# Side-chain changes in a minibinder against NinG

The binder covers a patch of the NinG protein where a cysteine-rich loop lies beside a helical surface. The patch offers aliphatic side chains, exposed backbone and several charged residues.

Target sequence: MTRQPKPKRCKVCKAEFIPVRPMQKACSVDCAKAMAVSERGKREAKEAAKDRAETRKRKEANKTLPQLHKEAQIEFNKFIRNRDKDKPCICCGRPLNPSEVGGGFDCGHYRSVGSAPHLRYTESNAHGQTKHCNRYGAGRAVDYRIGLVARIGLEAVGSLEANNTVRKWTRDEVRAIRDEYRARNRHMKDQT

Starting binder, 63 residues: MEHRALFEELSRRAGLTEEEKAAFLEKFRRFRSGGADPDRPVTEEEFTAVFEEFIARYRLRHR

Predicted starting complex, target first:
């Protein structure tokens, strides 16, 4: 037997050794034990990560329409607040104060989600509004309209008021809306 | 201010007090003060609608 196995480097200690088997990766029993423990740990972590990913995917697929509406509305309202942060309140014309600690402003809807659920993701139906105007004036519908005409024009306001489209939201539609505004919100954050 | 002549005519025809004129001008100025985007021009029809709604509401609040 004139052939000699080529030296290998131990996967654990990196020392050179002559393998006694073609698949031998460790120079000793102690390094082989350490490698076995490490490989088991990596395999277990990989399986746990896979299980978590499958659980997240299943939970996302099973979200109800109310859960999706909540998520989408949060992202939509966040987009509107960022869009309008440098504009005056739609109702009273006062500054919104976007940087005020402990305070801020709301995304106020001209036609409410309750009375006009088909408009809940319509950007022209939502504007920055002080918390006072939103809470104490019931959205101050008349003052809101005055500001709205000044901001988007009489024709656009009339179109909002006349829009009584019957709409039944599907989970896929609302999920797409949530994801759209989530992406747009990330883009606006990266631009600041 | 946008539509100054129209405002003076509407005010005269409605018999606005100086308090009412000042209230409208202040609120309209605040609505037209902008963020980053250029202000959209207001048409005479839009100005008239805003004026009439504001004054009607203002007078109801201050009866």
């Amino acid at each position: 037997m004139t052939r000699q196995p080529k030296p290998k480097r131990c996967k654990v200690c990196k020392a050179e050794f002559i393998p006694v088997r073609p698949m031998q990766k460790a120079c000793s029993v102690d390094c082989a034990k350490a490698m076995a423990v490490s490989e088991r740990g990596k395999r277990e972590a990989k399986e746990a990560a896979k299980d978590r990913a499958e659980t997240r995917k299943r939970k996302e697929a099973n979200k109800t329409l109310p859960q999706l509406h909540k998520e989408a509305q949060i992202e939509f309202n966040k987009f509107i607040r960022n869009r309008d942060k440098d504009k005056p309140c739609i109702c009273c014309g006062r500054p919104l104060n976007p940087s005020e600690v402990g305070g801020g402003f709301d995304c106020g809807h001209y036609r409410s989600v309750g009375s006009a659920p088909h408009l809940r993701y319509t950007e022209s139906n939502a504007h920055g509004q002080t918390k006072h105007c939103n809470r104490y004036g019931a959205g101050r519908a008349v003052d809101y309209r005055i500001g709205l005409v000044a901001r988007i024009g009489l024709e656009a306001v009339g179109s909002l008021e006349a829009n009584n489209t019957v709409r039944k939201w599907t989970r896929d539609e609302v999920r797409a809306i949530r994801d759209e505004y989530r992406a747009r919100n990330r883009h606006m954050k990266d631009q600041t | 201010m946008e539509h100054r002549a129209l405002f003076e005519e509407l005010s005269r025809r409605a018999g606005l007090t100086e308090e009412e004129k000042a209230a409208f001008l202040e609120k309209f100025r605040r609505f037209r003060s902008g963020g980053a985007d250029p202000d959209r021009p207001v048409t005479e029809e839009e100005f008239t609608a805003v004026f009439e709604e504001f004054i009607a509401r203002y007078r109801l609040r201050h009866r």

The binder faces this patch with its second and third helices and the loop between them. All structures and binding outcomes here are computed predictions, not measurements. Each variant makes one change to the template, meaning the best design so far, and only an improvement is carried forward.

## 1. V50Y

Binder Val50, in helix 3, rests against target Val149. In the prediction, V50Y seems to hurt binding. The variant cannot be placed on the target with confidence, so its contacts are unknown. A tyrosine ring may be too large for the space that valine fills, and Val50 stays.

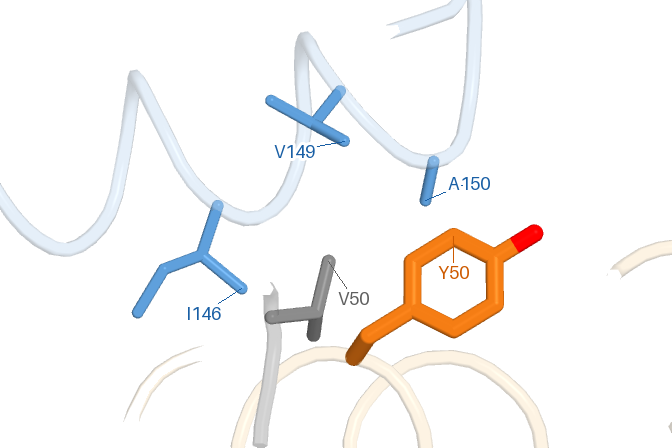
V50Y near target Ile146, Val149 and Ala150, with the old side chain gray, the new one orange and target residues blue. Throughout, dashed lines are the polar contacts of just the one model drawn; some don't hold up in repeat predictions, and the text doesn't count them.

## 2. R57L

Binder Arg57, in helix 3, touches target Val142 and forms a salt bridge with target Asp143. If R57L is introduced, binding is predicted to improve. Leucine keeps the Val142 contact and gives up the bridge, while binder Phe31 loses contact with target Ile146. A compact hydrophobic side chain probably suits Val142 better than a flexible, charged one. R57L enters the template.

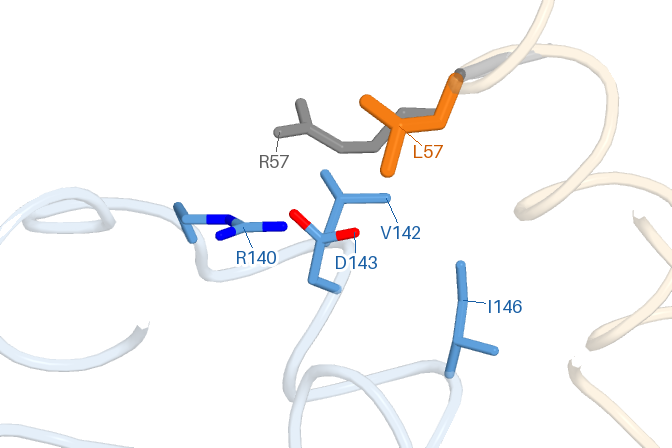
R57L beside target Arg140, Val142, Asp143 and Ile146.

## 3. E46D

Binder Glu46, in helix 3, lies against target Val149, Gly153 and Leu154 and hydrogen-bonds to the Leu154 backbone. In this model, E46D appears to leave the binder better at binding the target.

Aspartate retains the hydrogen bond and the Gly153 contact but sheds the other packing, and binder Arg40 loses its hydrogen bond to the target's Val149 backbone. The shorter acid may reach the same backbone partner with less flexibility to give up. E46D is carried forward.

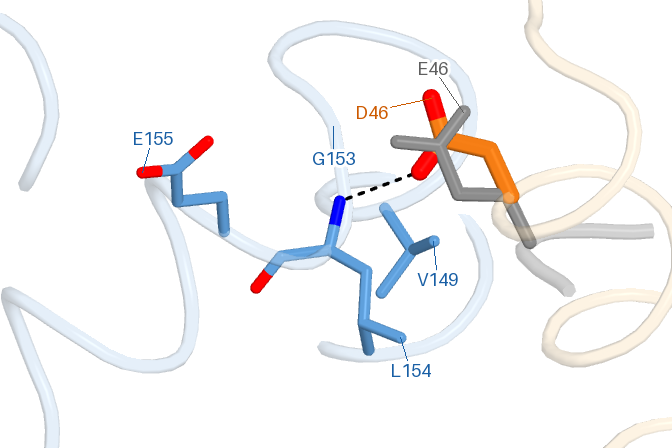
E46D beside target Val149, Gly153 and Leu154.

## 4. A49I

Binder Ala49, in helix 3, touches target Leu154. In the A49I variant, the binder's predicted hold on the target is weaker. Isoleucine reaches target Val149 as well as Leu154, and binder Asp46 also meets Val149. Despite the added contact, the branched side chain may disturb how the helix sits.

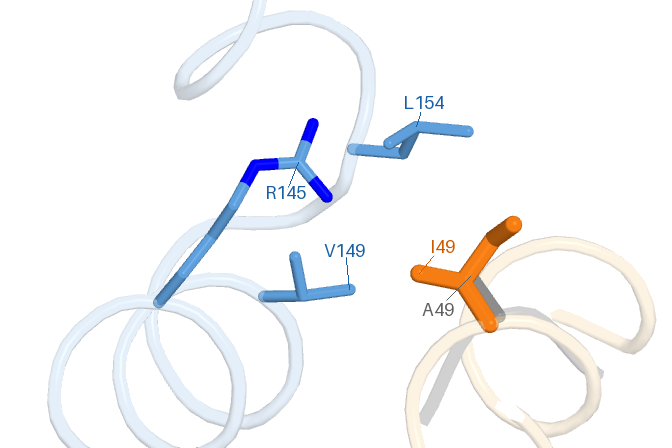
A49I beside target Arg145, Val149 and Leu154.

## 5. R61Y

Binder Arg61, near the end of helix 3, forms a salt bridge with target Asp143. R61Y seems to hurt predicted binding severely. Tyrosine finds no lasting partner, although binder Gly35 gains a backbone hydrogen bond to target Asp86. Losing the charge pair is the likely cost.

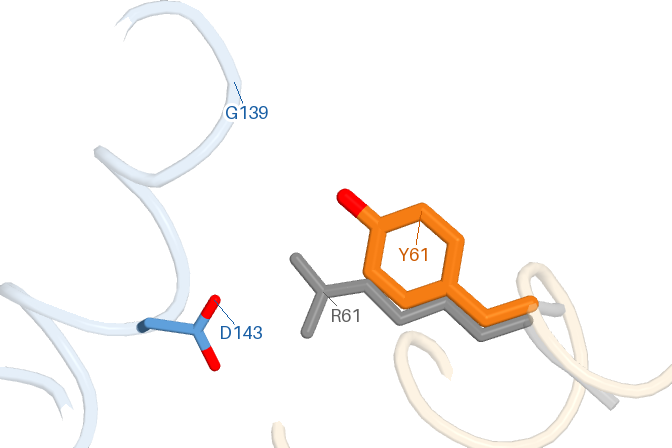
R61Y near target Gly139 and Asp143.

## 6. V50F

In the current template, binder Val50 sits against target Val149 and Ala150. With V50F, the computed verdict is impaired binding. Phenylalanine touches target Ile146 and Ala150 but leaves Val149. Together with V50Y, this suggests that the site accommodates a small aliphatic group better than an aromatic ring.

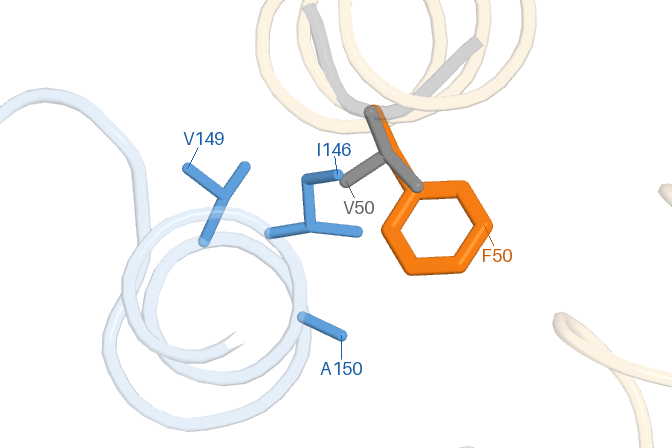
V50F beside target Ile146, Val149 and Ala150.

## 7. A49W

Tryptophan replaces binder Ala49, whose methyl group meets target Leu154. In this model, A49W appears to make binding worse. The ring spreads across target Arg145, Ile146, Val149 and Leu154, but binder Glu53 loses its salt bridge to Arg145, and binder Lys27 its hydrogen bond to the target's Cys91 backbone. As with isoleucine, extra bulk probably compromises the surrounding fit.

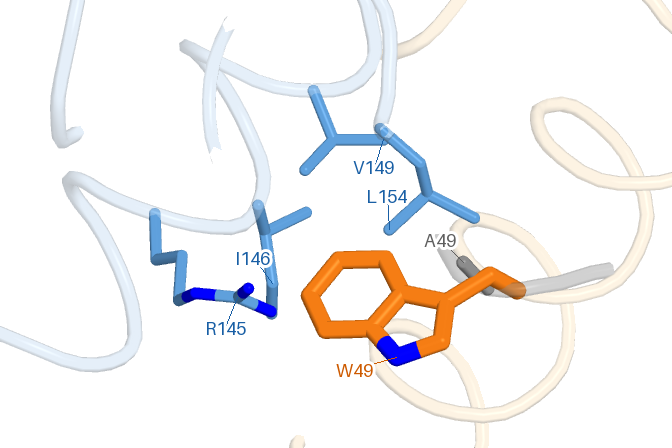
A49W beside target Arg145, Ile146, Val149 and Leu154.

## 8. R32E

Binder Arg32, in helix 2, only grazes target Ala150 in the template. In the R32E variant, the modelled hold is far weaker. No reliable arrangement of the complex emerges, and so light a contact does not explain so large a loss. Reversing the charge may upset longer-range electrostatics or the binder's own fold.

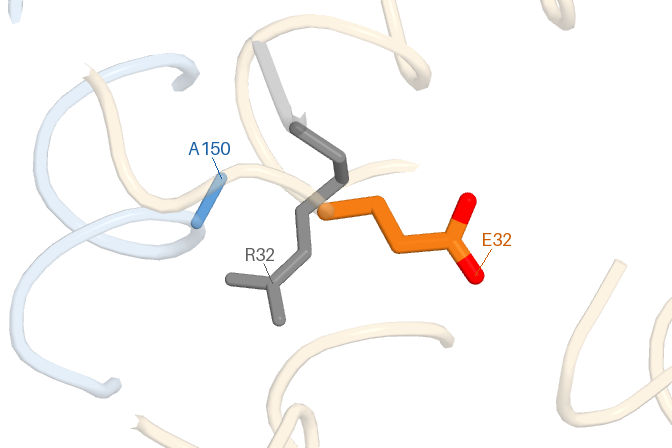
R32E near target Ala150, with the variant laid onto the template's pose.

## 9. R61H

Histidine replaces binder Arg61, the salt-bridge partner of target Asp143. R61H seems to hurt computed binding. His61 makes no persistent target contact, presumably because it is shorter and mostly uncharged. Binder Lys27 pairs with Asp143 instead, apparently without making up the difference.

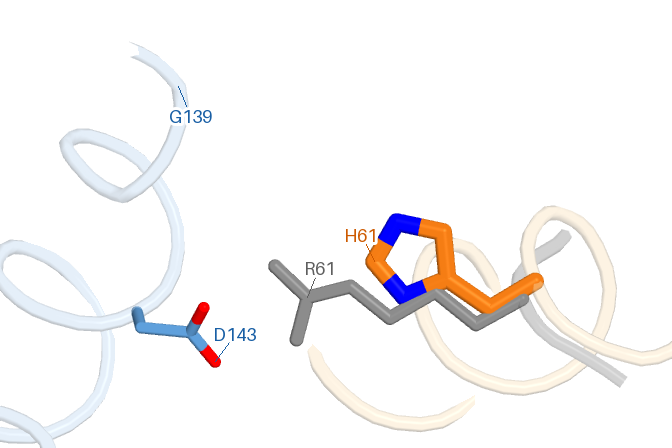
R61H near target Gly139 and Asp143.

## 10. D39E

Binder Asp39 lies in the loop between helices 2 and 3, with no stable target contact. If D39E is introduced, predicted binding is about the same. Glutamate also stays clear of the target and preserves the charge, which probably explains the tolerance. The template keeps Asp39.

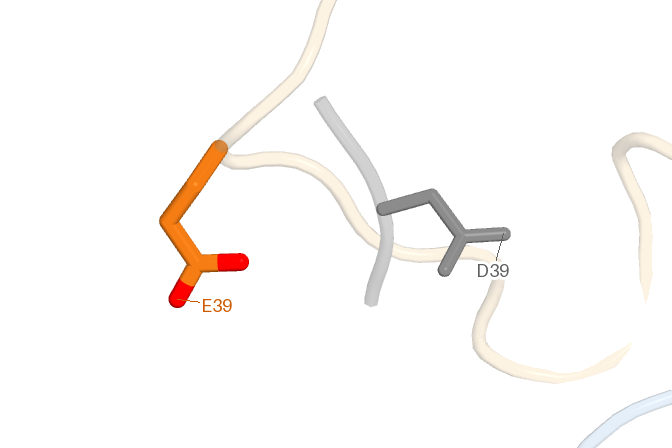
D39E with the old binder laid onto the new pose and no target residue close enough to draw.

## 11. E53R

Binder Glu53, in helix 3, forms a salt bridge with target Arg145 and leans on target Ile146. In this model, E53R appears to leave the binder far worse at binding. Arginine touches target Val142 and Ile146, but the bridge is gone. A positive charge near Arg145 likely turns attraction into repulsion.

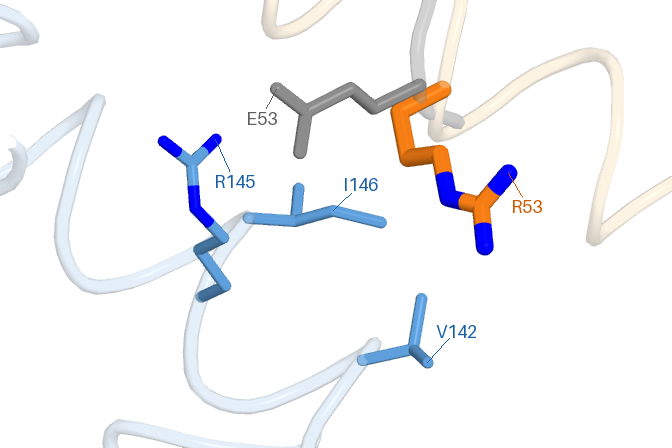
E53R beside target Val142, Arg145 and Ile146.

## 12. R30H

Binder Arg30, in helix 2, lies over target Gly93, close to the like charge of target Arg94. In the R30H variant, the predicted hold is weaker. Histidine keeps the Gly93 contact and removes the apparent repulsion, so the contacts do not explain the result. Its lower tendency to form a helix is one possible cause.

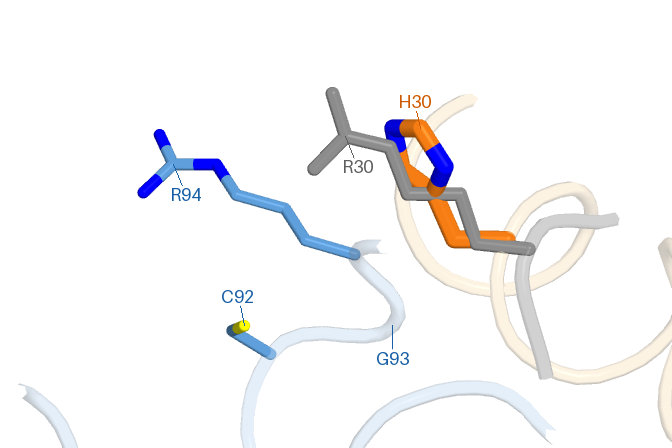
R30H beside target Cys92, Gly93 and Arg94.

## 13. R61P

This change puts proline in place of binder Arg61, which pairs with target Asp143. R61P seems to hurt modelled binding greatly. The variant's position on the target is uncertain. Proline lacks the positive charge, as tyrosine and neutral histidine do, and may also distort the end of helix 3.

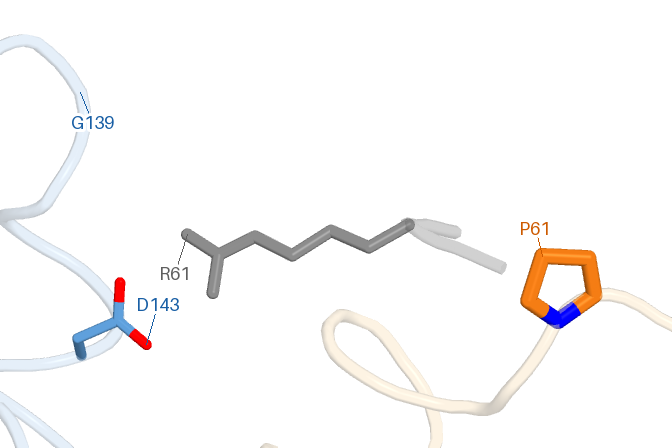
R61P near target Gly139 and Asp143, with the variant laid onto the template's pose.

## 14. S33G

Binder Ser33, in the loop after helix 2, just brushes target Pro88. With S33G, binding is expected to be essentially unchanged. Glycine has no consistent target contact, suggesting that the serine side chain contributes little. Ser33 remains in the template.

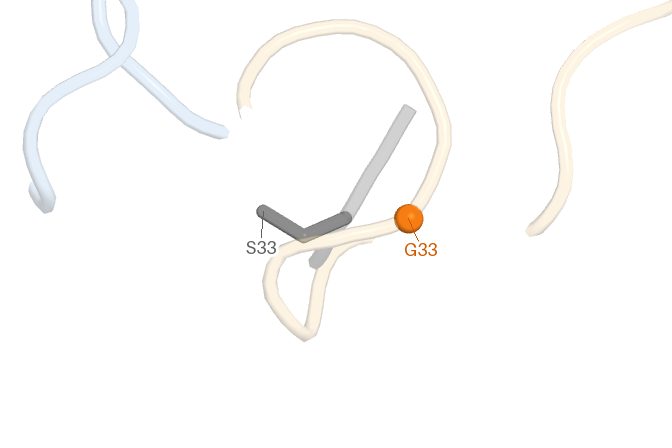
S33G, with no target residue close enough to draw.

## 15. F31L

Binder Phe31, in helix 2, spans Ile90, Cys91 and Gly93 in the target's loop and Gly147 and Ala150 in its helix. In this model, F31L appears to leave the binder far better at binding.

Leucine touches only Gly147 and Ala150. Elsewhere, binder Lys27 gains a salt bridge with target Asp143, and binder Gly35 a backbone hydrogen bond with target Asp86. The smaller side chain may let the binder settle so that these polar partners meet. F31L joins the template.

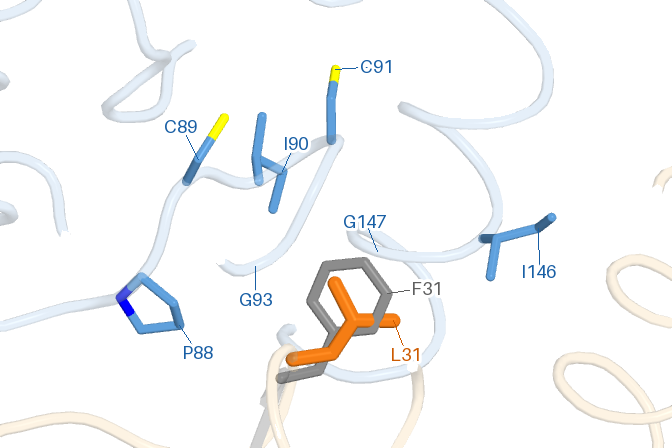
F31L beside target Ile90, Cys91, Gly93, Ile146 and Gly147.

## 16. D46H

Binder Asp46 touches target Gly153 and hydrogen-bonds to the backbone of target Leu154. In the D46H variant, the computed hold is far weaker. The prediction gives no dependable placement for the binder. A bulkier imidazole probably cannot reproduce the backbone bond that both aspartate and glutamate make, and Asp46 stays.

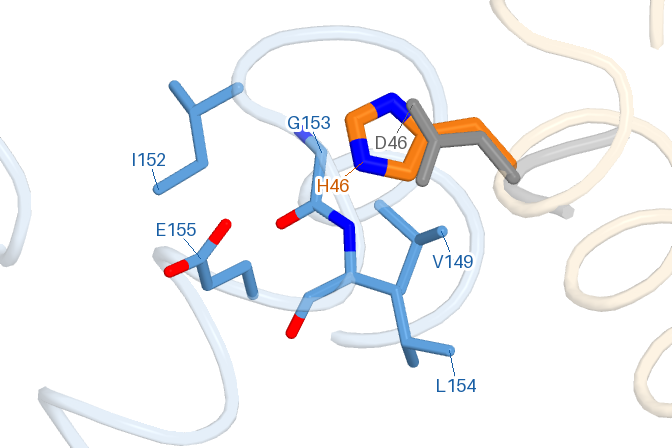
D46H near target Val149, Ile152, Gly153 and Leu154, with the variant laid onto the template's pose.

## What this target wants from a binder

The best design is R57L/E46D/F31L, predicted to bind far better than the start and with a confidently modelled interface.

Final sequence: MEHRALFEELSRRAGLTEEEKAAFLEKFRRLRSGGADPDRPVTEEDFTAVFEEFIALYRLRHR

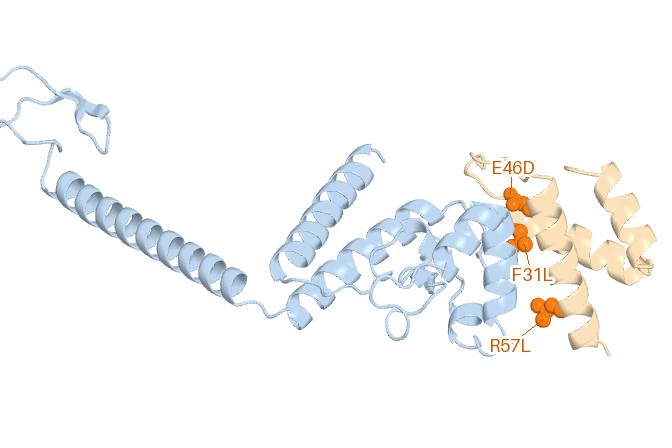
The final complex, with the target pale blue, the binder pale orange and the side chains of R57L/E46D/F31L as orange spheres.

The predictions favor modest aliphatic side chains against the target's helical surface: binder Leu31 on target Gly147 and Ala150, Ala49 on Leu154, Val50 on Val149 and Ala150, and Leu57 on Val142.

Around this core, they favor well-placed polar groups. Binder position 46 suits a short acid that bonds to the target's Leu154 backbone, position 53 an acid facing target Arg145, and position 61 an arginine reaching target Asp143. Binder Lys27 also engages Asp143 and the target's Cys91 backbone, though no variant tests it. Binder Arg30 and Arg32 are preferred to the replacements tried, for less clear reasons, while loop positions 33 and 39 tolerate small changes.

The predictions disfavor aromatic rings at binder positions 31 and 50, added bulk at 49, histidine at 30 or 46, charge reversal at 32 or 53, and loss of arginine at 61. On this surface, a side chain that touches more of the target often fares worse in the model than a smaller one.